A phenylalanine lay in the middle of the target site, on a helical face with nonpolar side chains around it and arginines toward one end. The target was a DUF6378 domain-containing protein from Dyella, possibly a single domain of it, and the binder was a helical minibinder of 63 residues. All structures and changes in binding came from a computer model that assessed predicted interfaces; none was measured.

Target sequence: MKPKSVIVQGPMGCGKTTNGKRIADFLGLNHLVDDWNPADGMQANGSCYLTSFHPAMLPEGVDVLHYADVMAAVNTRDALRPKDASEILYCAADALGDRAEIRDQADGERSMARAIAAFNAVHGTSLTELQGWNFMLVLKIARSSAGRVHVDDYTDAAGYAALAGECAQRIHQAAA

Starting binder: QTEKEELKERAEEIARKFKEGDSNAMRDALELLDDIEEADDPDLDDVYEELMSLAMMIFFGIQ

Backbone model:
Amino acid sequence: MKPKSVIVQGPMGCGKTTNGKRIADFLGLNHLVDDWNPADGMQANGSCYLTSFHPAMLPEGVDVLHYADVMAAVNTRDALRPKDASEILYCAADALGDRAEIRDQADGERSMARAIAAFNAVHGTSLTELQGWNFMLVLKIARSSAGRVHVDDYTDAAGYAALAGECAQRIHQAAA
Amino acid sequence: QTEKEELKERAEEIARKFKEGDSNAMRDALELLDDIEEADDPDLDDVYEELMSLAMMIFFGIQ
């Protein structure tokens, strides 16, 4: 009746403690044992054992999953769960925050402006940064319509629309 | 043949379709962009950038 117990193995600091409940729920296991030492033994059914012990030290004949692999599956399932519009906007805002941290290194800001300038130099055109952001927005909408349904495309589209709006305000203010 | 070489050949075919006025060029470009993004392989970054440039040329009607 109960599913077989599973060992989830990964290095220290990979996120096992933070995500252990999500993992146990994903596997259908009602009991979670964090920081499990193989010497303490294990129940045959119903339990999820989180450990950073080397795989060679784990008992044979027991299902052992690597943390990164099971978290990839958990994240895929969670990405597919329905989200309402507020959640999608929240996700877009989170992604913009993460991107800002990455892009604000040394010369990371306004990477669209540099990409458009390079494109213009190569092709002899006069596209604007705003056209670049609008292109990315339309690209995500077009891809979402091509039969591969990824909610992330709409999250990205919301982000690109926001970046386009930010860019448009800068252009308007600079023209004054 | 390597995966990168196959992706480059697909991109070249898309460019040829664009020059010929084939209306499927943008659809094919979108599919290839998606495949490269799913591969998530830094070695494909140059192919990705070339394809994005091509998609922009198709979108804006640039020769």

The central phenylalanine was the target's F135. The binder's helix 3 lay across it and nearby F119, while helix 2 faced the target's L139, A142, R143 and R148. Each step below made substitutions in the template, the best design up to that point.

## Step 1: E31Q+D35V+M56H

On the binder's helix 2, E31 grazed the target's R148 and D35 formed a salt bridge with it. On helix 3, M56 rested against the target's F119 and F135. With E31Q+D35V+M56H, predicted affinity fell sharply, and the template was kept.

The variant could not be placed reliably on the target. Removing acids near an arginine may have hurt, as may setting a polar imidazole between phenylalanines, but the effects could not be separated.

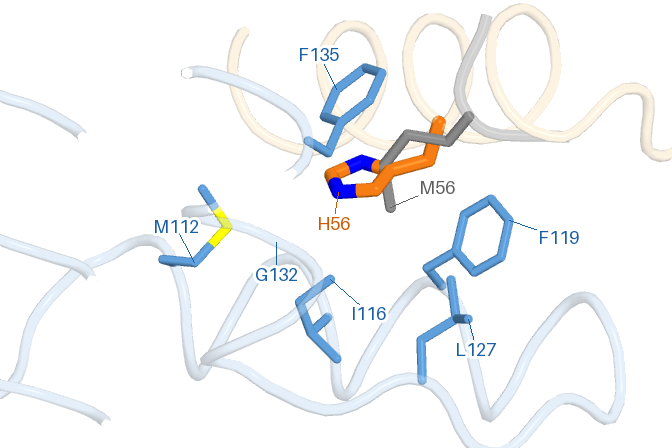
M56H is shown with the target's I116, F119, L127 and F135, with the old side chain gray, the new one orange and target residues blue. Only one of the repeated predictions is pictured each time, with dashes for its possible hydrogen bonds; some don't hold up in repeat predictions, and the text doesn't count them.

## Step 2: D35G+M57F+F60I

Besides the D35 bridge to R148, this step altered helix 3, where M57 touched the target's F119 and H123, and F60 met L127, Q131 and F135. The predicted outcome of D35G+M57F+F60I was a large loss of binding, so the template stayed.

No trustworthy complex emerged. Glycine removes the charge and tends to weaken a helix, a rigid ring may not fit where methionine did, and isoleucine has less reach than phenylalanine. Any of these could have contributed.

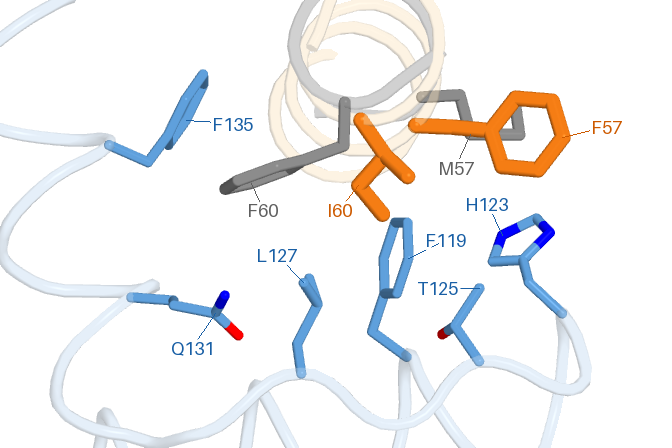
F60I and M57F are shown with the target's F119, H123, L127, Q131 and F135.

## Step 3: E38A+A55L+F60L

The binder's E38, on helix 2, paired with the target's R148. On helix 3, A55 only just reached F135, while F60 spanned L127, Q131 and F135. In predicted binding, the E38A+A55L+F60L variant was essentially unchanged, and it was not adopted.

L55 now leaned on F135, but L60 retained only L127 and A38 made no lasting contact. Elsewhere, the binder's L33 gained R143 and F59 gained L139, while L30 lost L139 and D35 lost its bridge to R148. Better packing at 55 may have offset these losses.

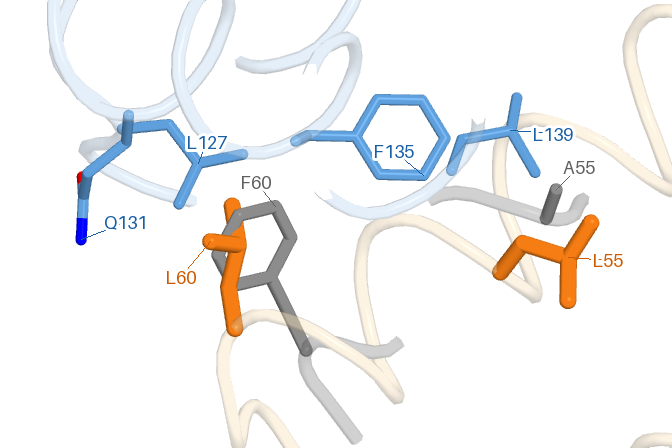
F60L and A55L are shown with the target's L127, Q131, F135 and L139.

## Step 4: D34E+M56F+M57F

D34, on the binder's helix 2, bridged to the target's R143 and R148. On helix 3, M56 touched F119 and F135, and M57 touched F119 and H123. D34E+M56F+M57F rendered the binder far less potent in the prediction, and was discarded.

The model found no dependable binding position. Since D34E preserved the charge, crowding by adjacent rigid rings around F119 seemed the likelier cause, although the longer acid could also have mattered.

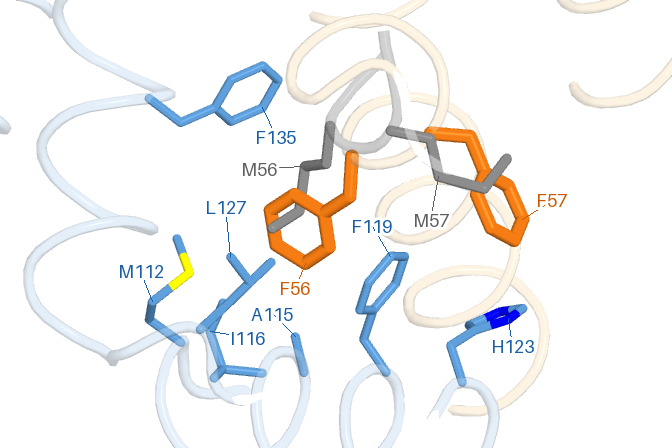
M56F and M57F are shown with the target's I116, F119, H123 and F135.

## Step 5: L30E+E31R

On helix 2, the binder's L30 sat against the target's L139, A142 and R143, and E31 brushed R148. When the binder was modified through L30E+E31R, its computed affinity fell, and the template remained.

The variant's placement was uncertain. A carboxylate at 30 would have faced a largely nonpolar patch, a plausible penalty for a group that favors water. The charge reversal at 31 was not tested separately.

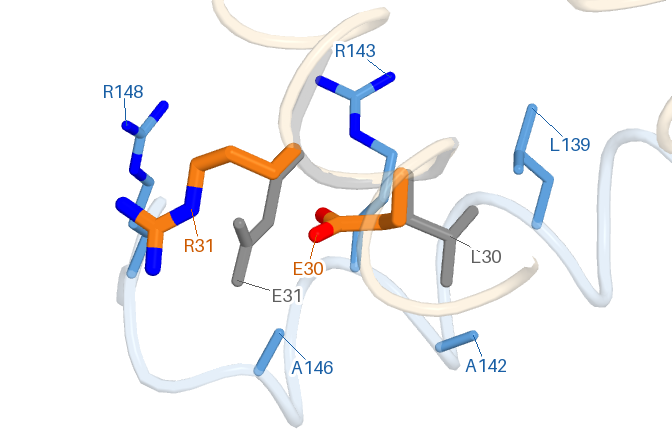
L30E and E31R are shown near the target's L139, A142, R143 and R148, with the variant laid onto the earlier design's pose.

## Step 6: S53E

S53, on the binder's helix 3, made a hydrogen bond to the target's H123. The outcome of S53E was a predicted gain in binding, and this variant became the template.

E53 kept the hydrogen bond and also lay against F119, while the binder's D34 picked up a hydrogen bond to the target's H150. As the only substitution, S53E earned the credit. Glutamate probably suited the spot because its carbon stem could cover an aromatic surface while its tip reached the histidine.

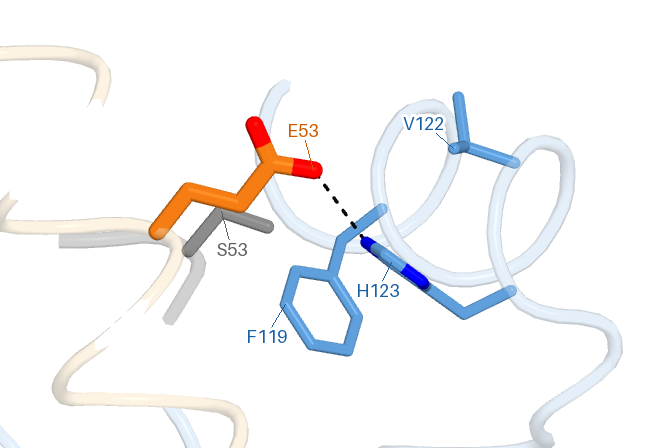
S53E is shown with the target's F119, V122 and H123.

## Step 7: K8Q+A55L

K8, on the binder's helix 1, had no regular contact with the target, and A55 on helix 3 skimmed F135. In modelled binding, the K8Q+A55L variant was improved, and both substitutions were carried forward.

Q8 stayed clear of the target, whereas L55 settled against F135, as in step 3. The binder's L30 lost touch with L139. Fuller coverage of F135 was the most direct explanation, though an indirect contribution from K8Q could not be excluded.

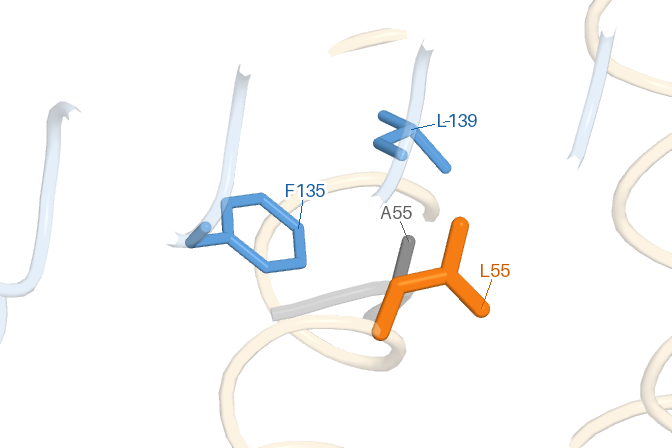
A55L is shown with the target's F135 and L139.

## Step 8: L30V+L33D+M57L

On the binder's helix 2, L30 now touched the target's A142, and L33 touched L139 and R143. On helix 3, M57 still met F119 and H123. L30V+L33D+M57L left the binder neither more nor less potent in the model, and the template was retained.

V30 reached A142 and R143, and L57 kept methionine's partners. D33 gave up L139 for a salt bridge to R143. The binder's E37 also gained a bridge to the target's K140, and L55 reached L139. New charge pairing may have roughly balanced the lost nonpolar contact at 33.

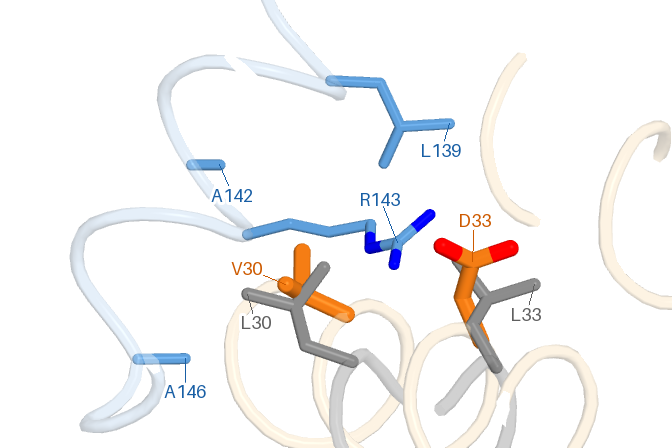
L30V and L33D are shown with the target's L139, A142 and R143.

## Step 9: M26F+M57L+F59Y

M26, on the binder's helix 2, had no persistent partner. On helix 3, M57 lay against the target's F119 and H123, and F59 against F135 and V138. Through M26F+M57L+F59Y, predicted affinity rose, giving a new template.

F26 lightly touched A142, L57 and Y59 kept their predecessors' partners, and the binder's M52 lost F135. These contacts did little to explain the gain, and no single substitution could claim it. Leucine and tyrosine did at least preserve the aliphatic and aromatic character of their positions.

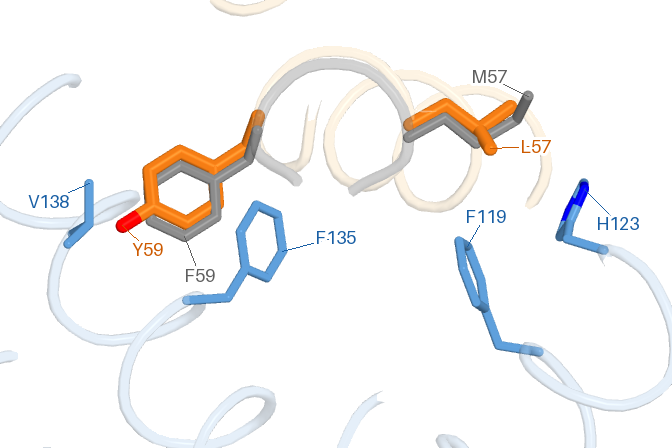
M57L and F59Y are shown with the target's F119, H123, F135 and V138.

## Step 10: R27M+L33D+E38F

All three positions lay on the binder's helix 2. R27 and E38 had no stable contacts in this template, while L33 rested on the target's L139 and R143. The computed outcome of R27M+L33D+E38F was a loss of binding, and the template stood.

M27 reached A146, F38 lay against R148, and D33 paired with R143 but left L139. Meanwhile the binder's D34 lost its R143 bridge and M52 lost M136. D33 may simply have taken over its neighbor's salt bridge at the cost of nonpolar packing.

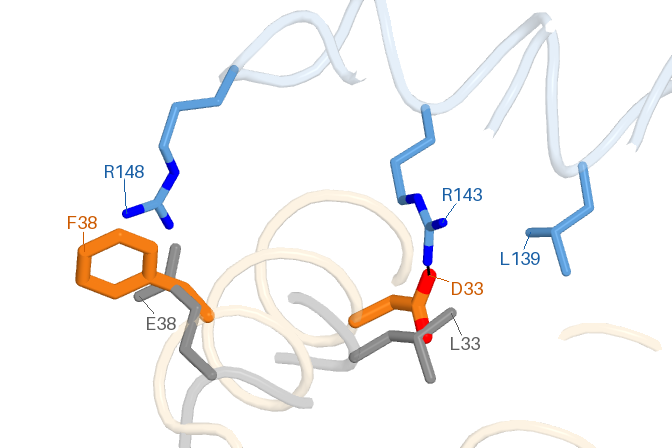
L33D and E38F are shown with the target's L139, R143 and R148.

## Step 11: E38F

The binder's E38 on helix 2, still without a regular partner, was replaced alone. In predicted binding, the E38F variant was about unchanged, and it was not kept.

The ring lay against the target's R148, a common arrangement for aromatics and arginine. However, the binder's D34 lost its bridge to R143 and E53 lost packing against H123. Position 38 seemed peripheral, with little to offer even when it made a contact.

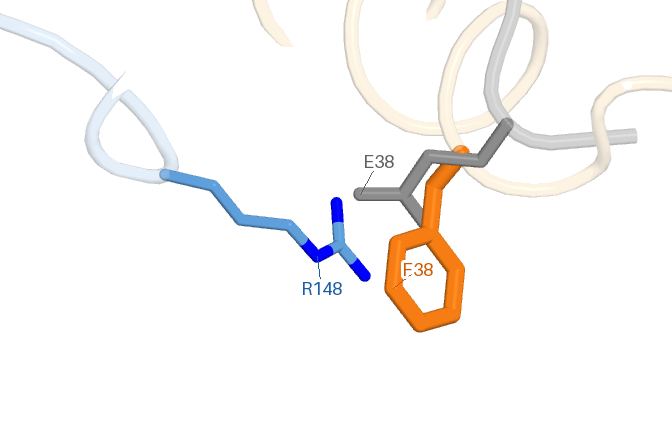
E38F is shown with the target's R148.

## Step 12: L33D+E38F

On the binder's helix 2, L33 touched the target's L139 and R143, and E38 had no lasting contact. L33D+E38F rendered the binder much less potent by prediction, so the template was unchanged.

No convincing complex was obtained. Because E38F alone had been neutral, the result pointed to L33D in this background, perhaps through stripping nonpolar cover from L139. Step 8 had tolerated D33 among different neighbors, so the penalty appeared to depend on context.

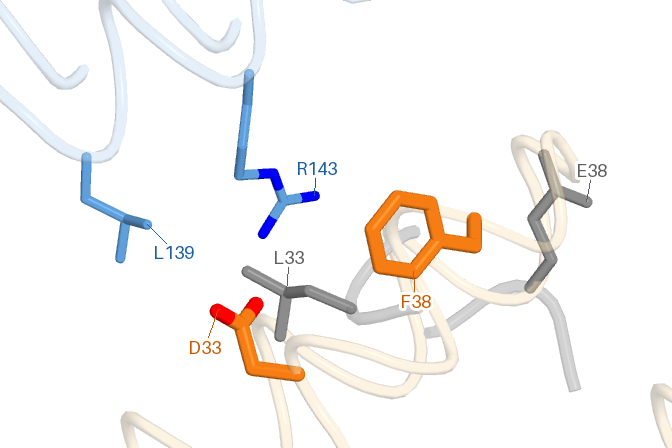
L33D and E38F are shown with the target's L139 and R143.

## Step 13: R27M+L30V+E31R

Along the binder's helix 2, R27 made no steady contact, L30 touched the target's A142, and E31 grazed R148. With the binder modified through R27M+L30V+E31R, its expected affinity rose, and all three entered the template.

M27 covered A142 and A146, V30 met A142 and R143, and R31 brushed A146. The binder's L33 and D34 both lost their hold on R143. Small alanines leave room for a partner's nonpolar side chains, so M27 and V30 plausibly fitted this patch well, though neither was isolated. The presence of E31R here also made L30E the likelier cause of the loss in step 5.

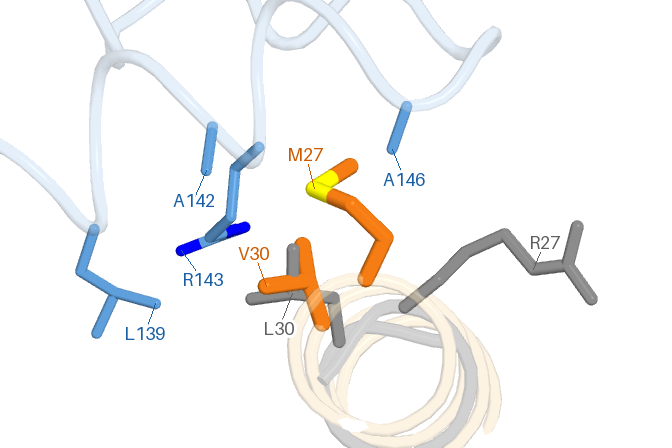
L30V and R27M are shown with the target's L139, A142, R143 and A146.

## Step 14: D35W+M56V+Y59D

The binder's D35 on helix 2 bridged to the target's R148. On helix 3, M56 met F119 and F135, and Y59 met F135 and V138. The predicted outcome of D35W+M56V+Y59D was a severe loss of binding, and the variant was dropped.

Its position on the target could not be established. Valine probably lacked methionine's reach, aspartate put a charge against a nonpolar surface, and tryptophan could not form the salt bridge. Their separate costs remained unknown.

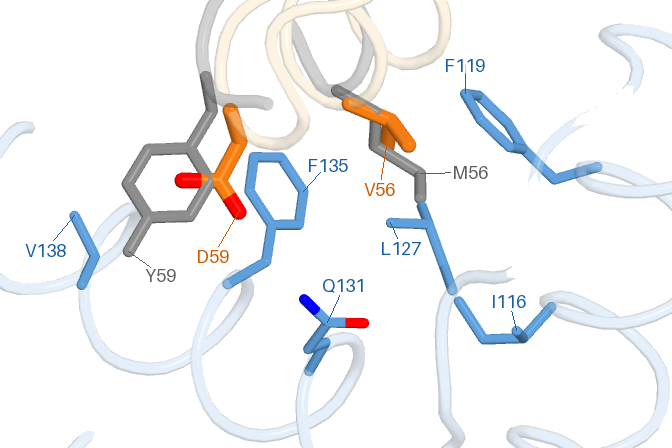
Y59D and M56V are shown near the target's F119, F135 and V138, with the variant laid onto the earlier design's pose.

## Step 15: L33D+E37D+E38F

On the binder's helix 2, L33 now touched only the target's L139, E37 paired with R143, and E38 skimmed R148 and H150. In computed binding, the L33D+E37D+E38F variant was effectively unchanged, and the template stayed.

D33, D37 and the binder's D34 all formed salt bridges to R143, and F38 lay against R148. Crowding acids around one arginine probably brought diminishing returns, especially as position 33 no longer covered L139.

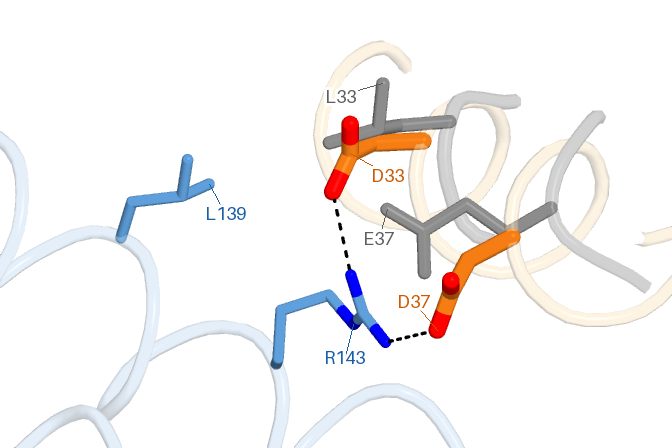
L33D and E37D are shown with the target's L139 and R143.

## Step 16: L33D+E38F

The pair from step 12 was applied to the newer template, where the binder's L33 touched the target's L139 and E38 lightly met R148 and H150. L33D+E38F made the binder neither more nor less potent in the prediction, and was not carried forward.

D33 bridged to R143 and F38 rested on R148. The binder's D34 regained R143 and reached A146, while M52 lost M136. The contrast with step 12 suggested that the changes at 27, 30 and 31 made L33 dispensable. V30 was present in every variant that tolerated D33, although that did not prove it responsible.

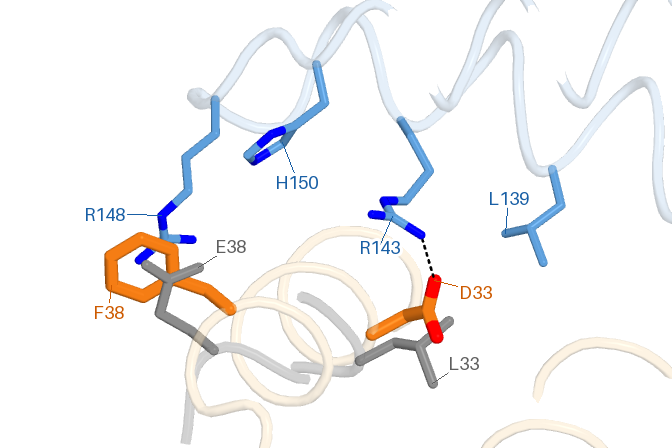
L33D and E38F are shown with the target's L139, R143, R148 and H150.

## Step 17: F26I+Y59H+I62V

The binder's F26 on helix 2 grazed the target's A142, and Y59 on helix 3 lay against F135 and V138. I62, in the terminal loop, touched F119 and T125. Through F26I+Y59H+I62V, predicted affinity fell steeply, and the template was kept.

I26 had no regular contact, H59 kept the same partners, and V62 held T125 but lost F119. A smaller, more polar ring at 59 and a shorter side chain at 62 may both have thinned the nonpolar cover, although the modest contact changes did not fully explain so large a drop.

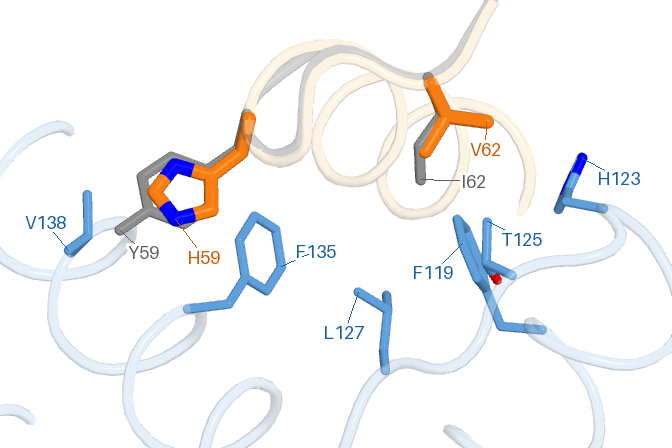
I62V and Y59H are shown with the target's F119, T125, F135 and V138.

## The best design

The best design came from step 13 and carried K8Q+M26F+R27M+L30V+E31R+S53E+A55L+M57L+F59Y. It was predicted to bind far better than the starting binder, and its interface was modelled with confidence.

Final binder: QTEKEELQERAEEIARKFKEGDSNAFMDAVRLLDDIEEADDPDLDDVYEELMELLMLIYFGIQ

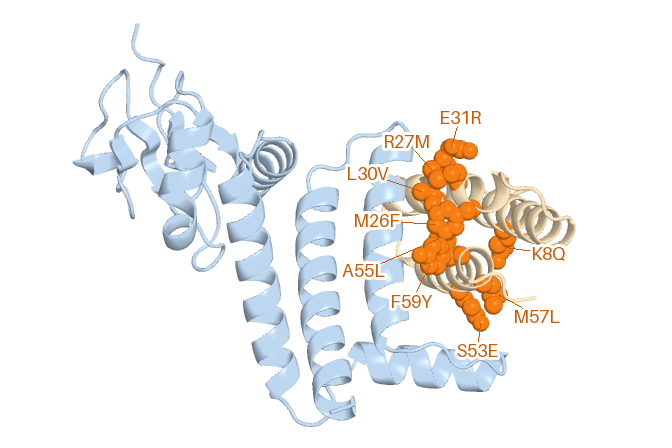
The whole final complex is shown with the target pale blue, the binder pale orange and the side chains that differ from the start as orange spheres.

## What the target wanted

The predictions favored broad nonpolar coverage of the target's F119 and F135. The binder's L55, M56, Y59 and F60 surrounded F135, while M56, L57 and I62 covered F119. This suggested keeping methionine at 56, aliphatic side chains at 55, 57 and 62, and a large aromatic at 59, though leucine was tolerated at 60 in one combination. Beside this patch, glutamate at 53 suited the target's H123, the only gain traced to a single substitution.

Further along, the predictions favored nonpolar residues at binder positions 27 and 30 over the target's A142 and A146, with L33 and M52 against L139. The acids D34, D35 and E37 complemented R148, H150 and R143 at the rim. Additional salt bridges to R143 brought no predicted gain, nor did a ring at 38.

The changes to avoid were those that accompanied predicted losses: any tested replacement of M56 or D35, phenylalanine at 57, glutamate at 30, aspartate or histidine at 59, and shortening I62. All came in combinations, so their individual costs were uncertain. Aspartate at 33 was neutral at best and costly in some backgrounds, leaving leucine the safer choice.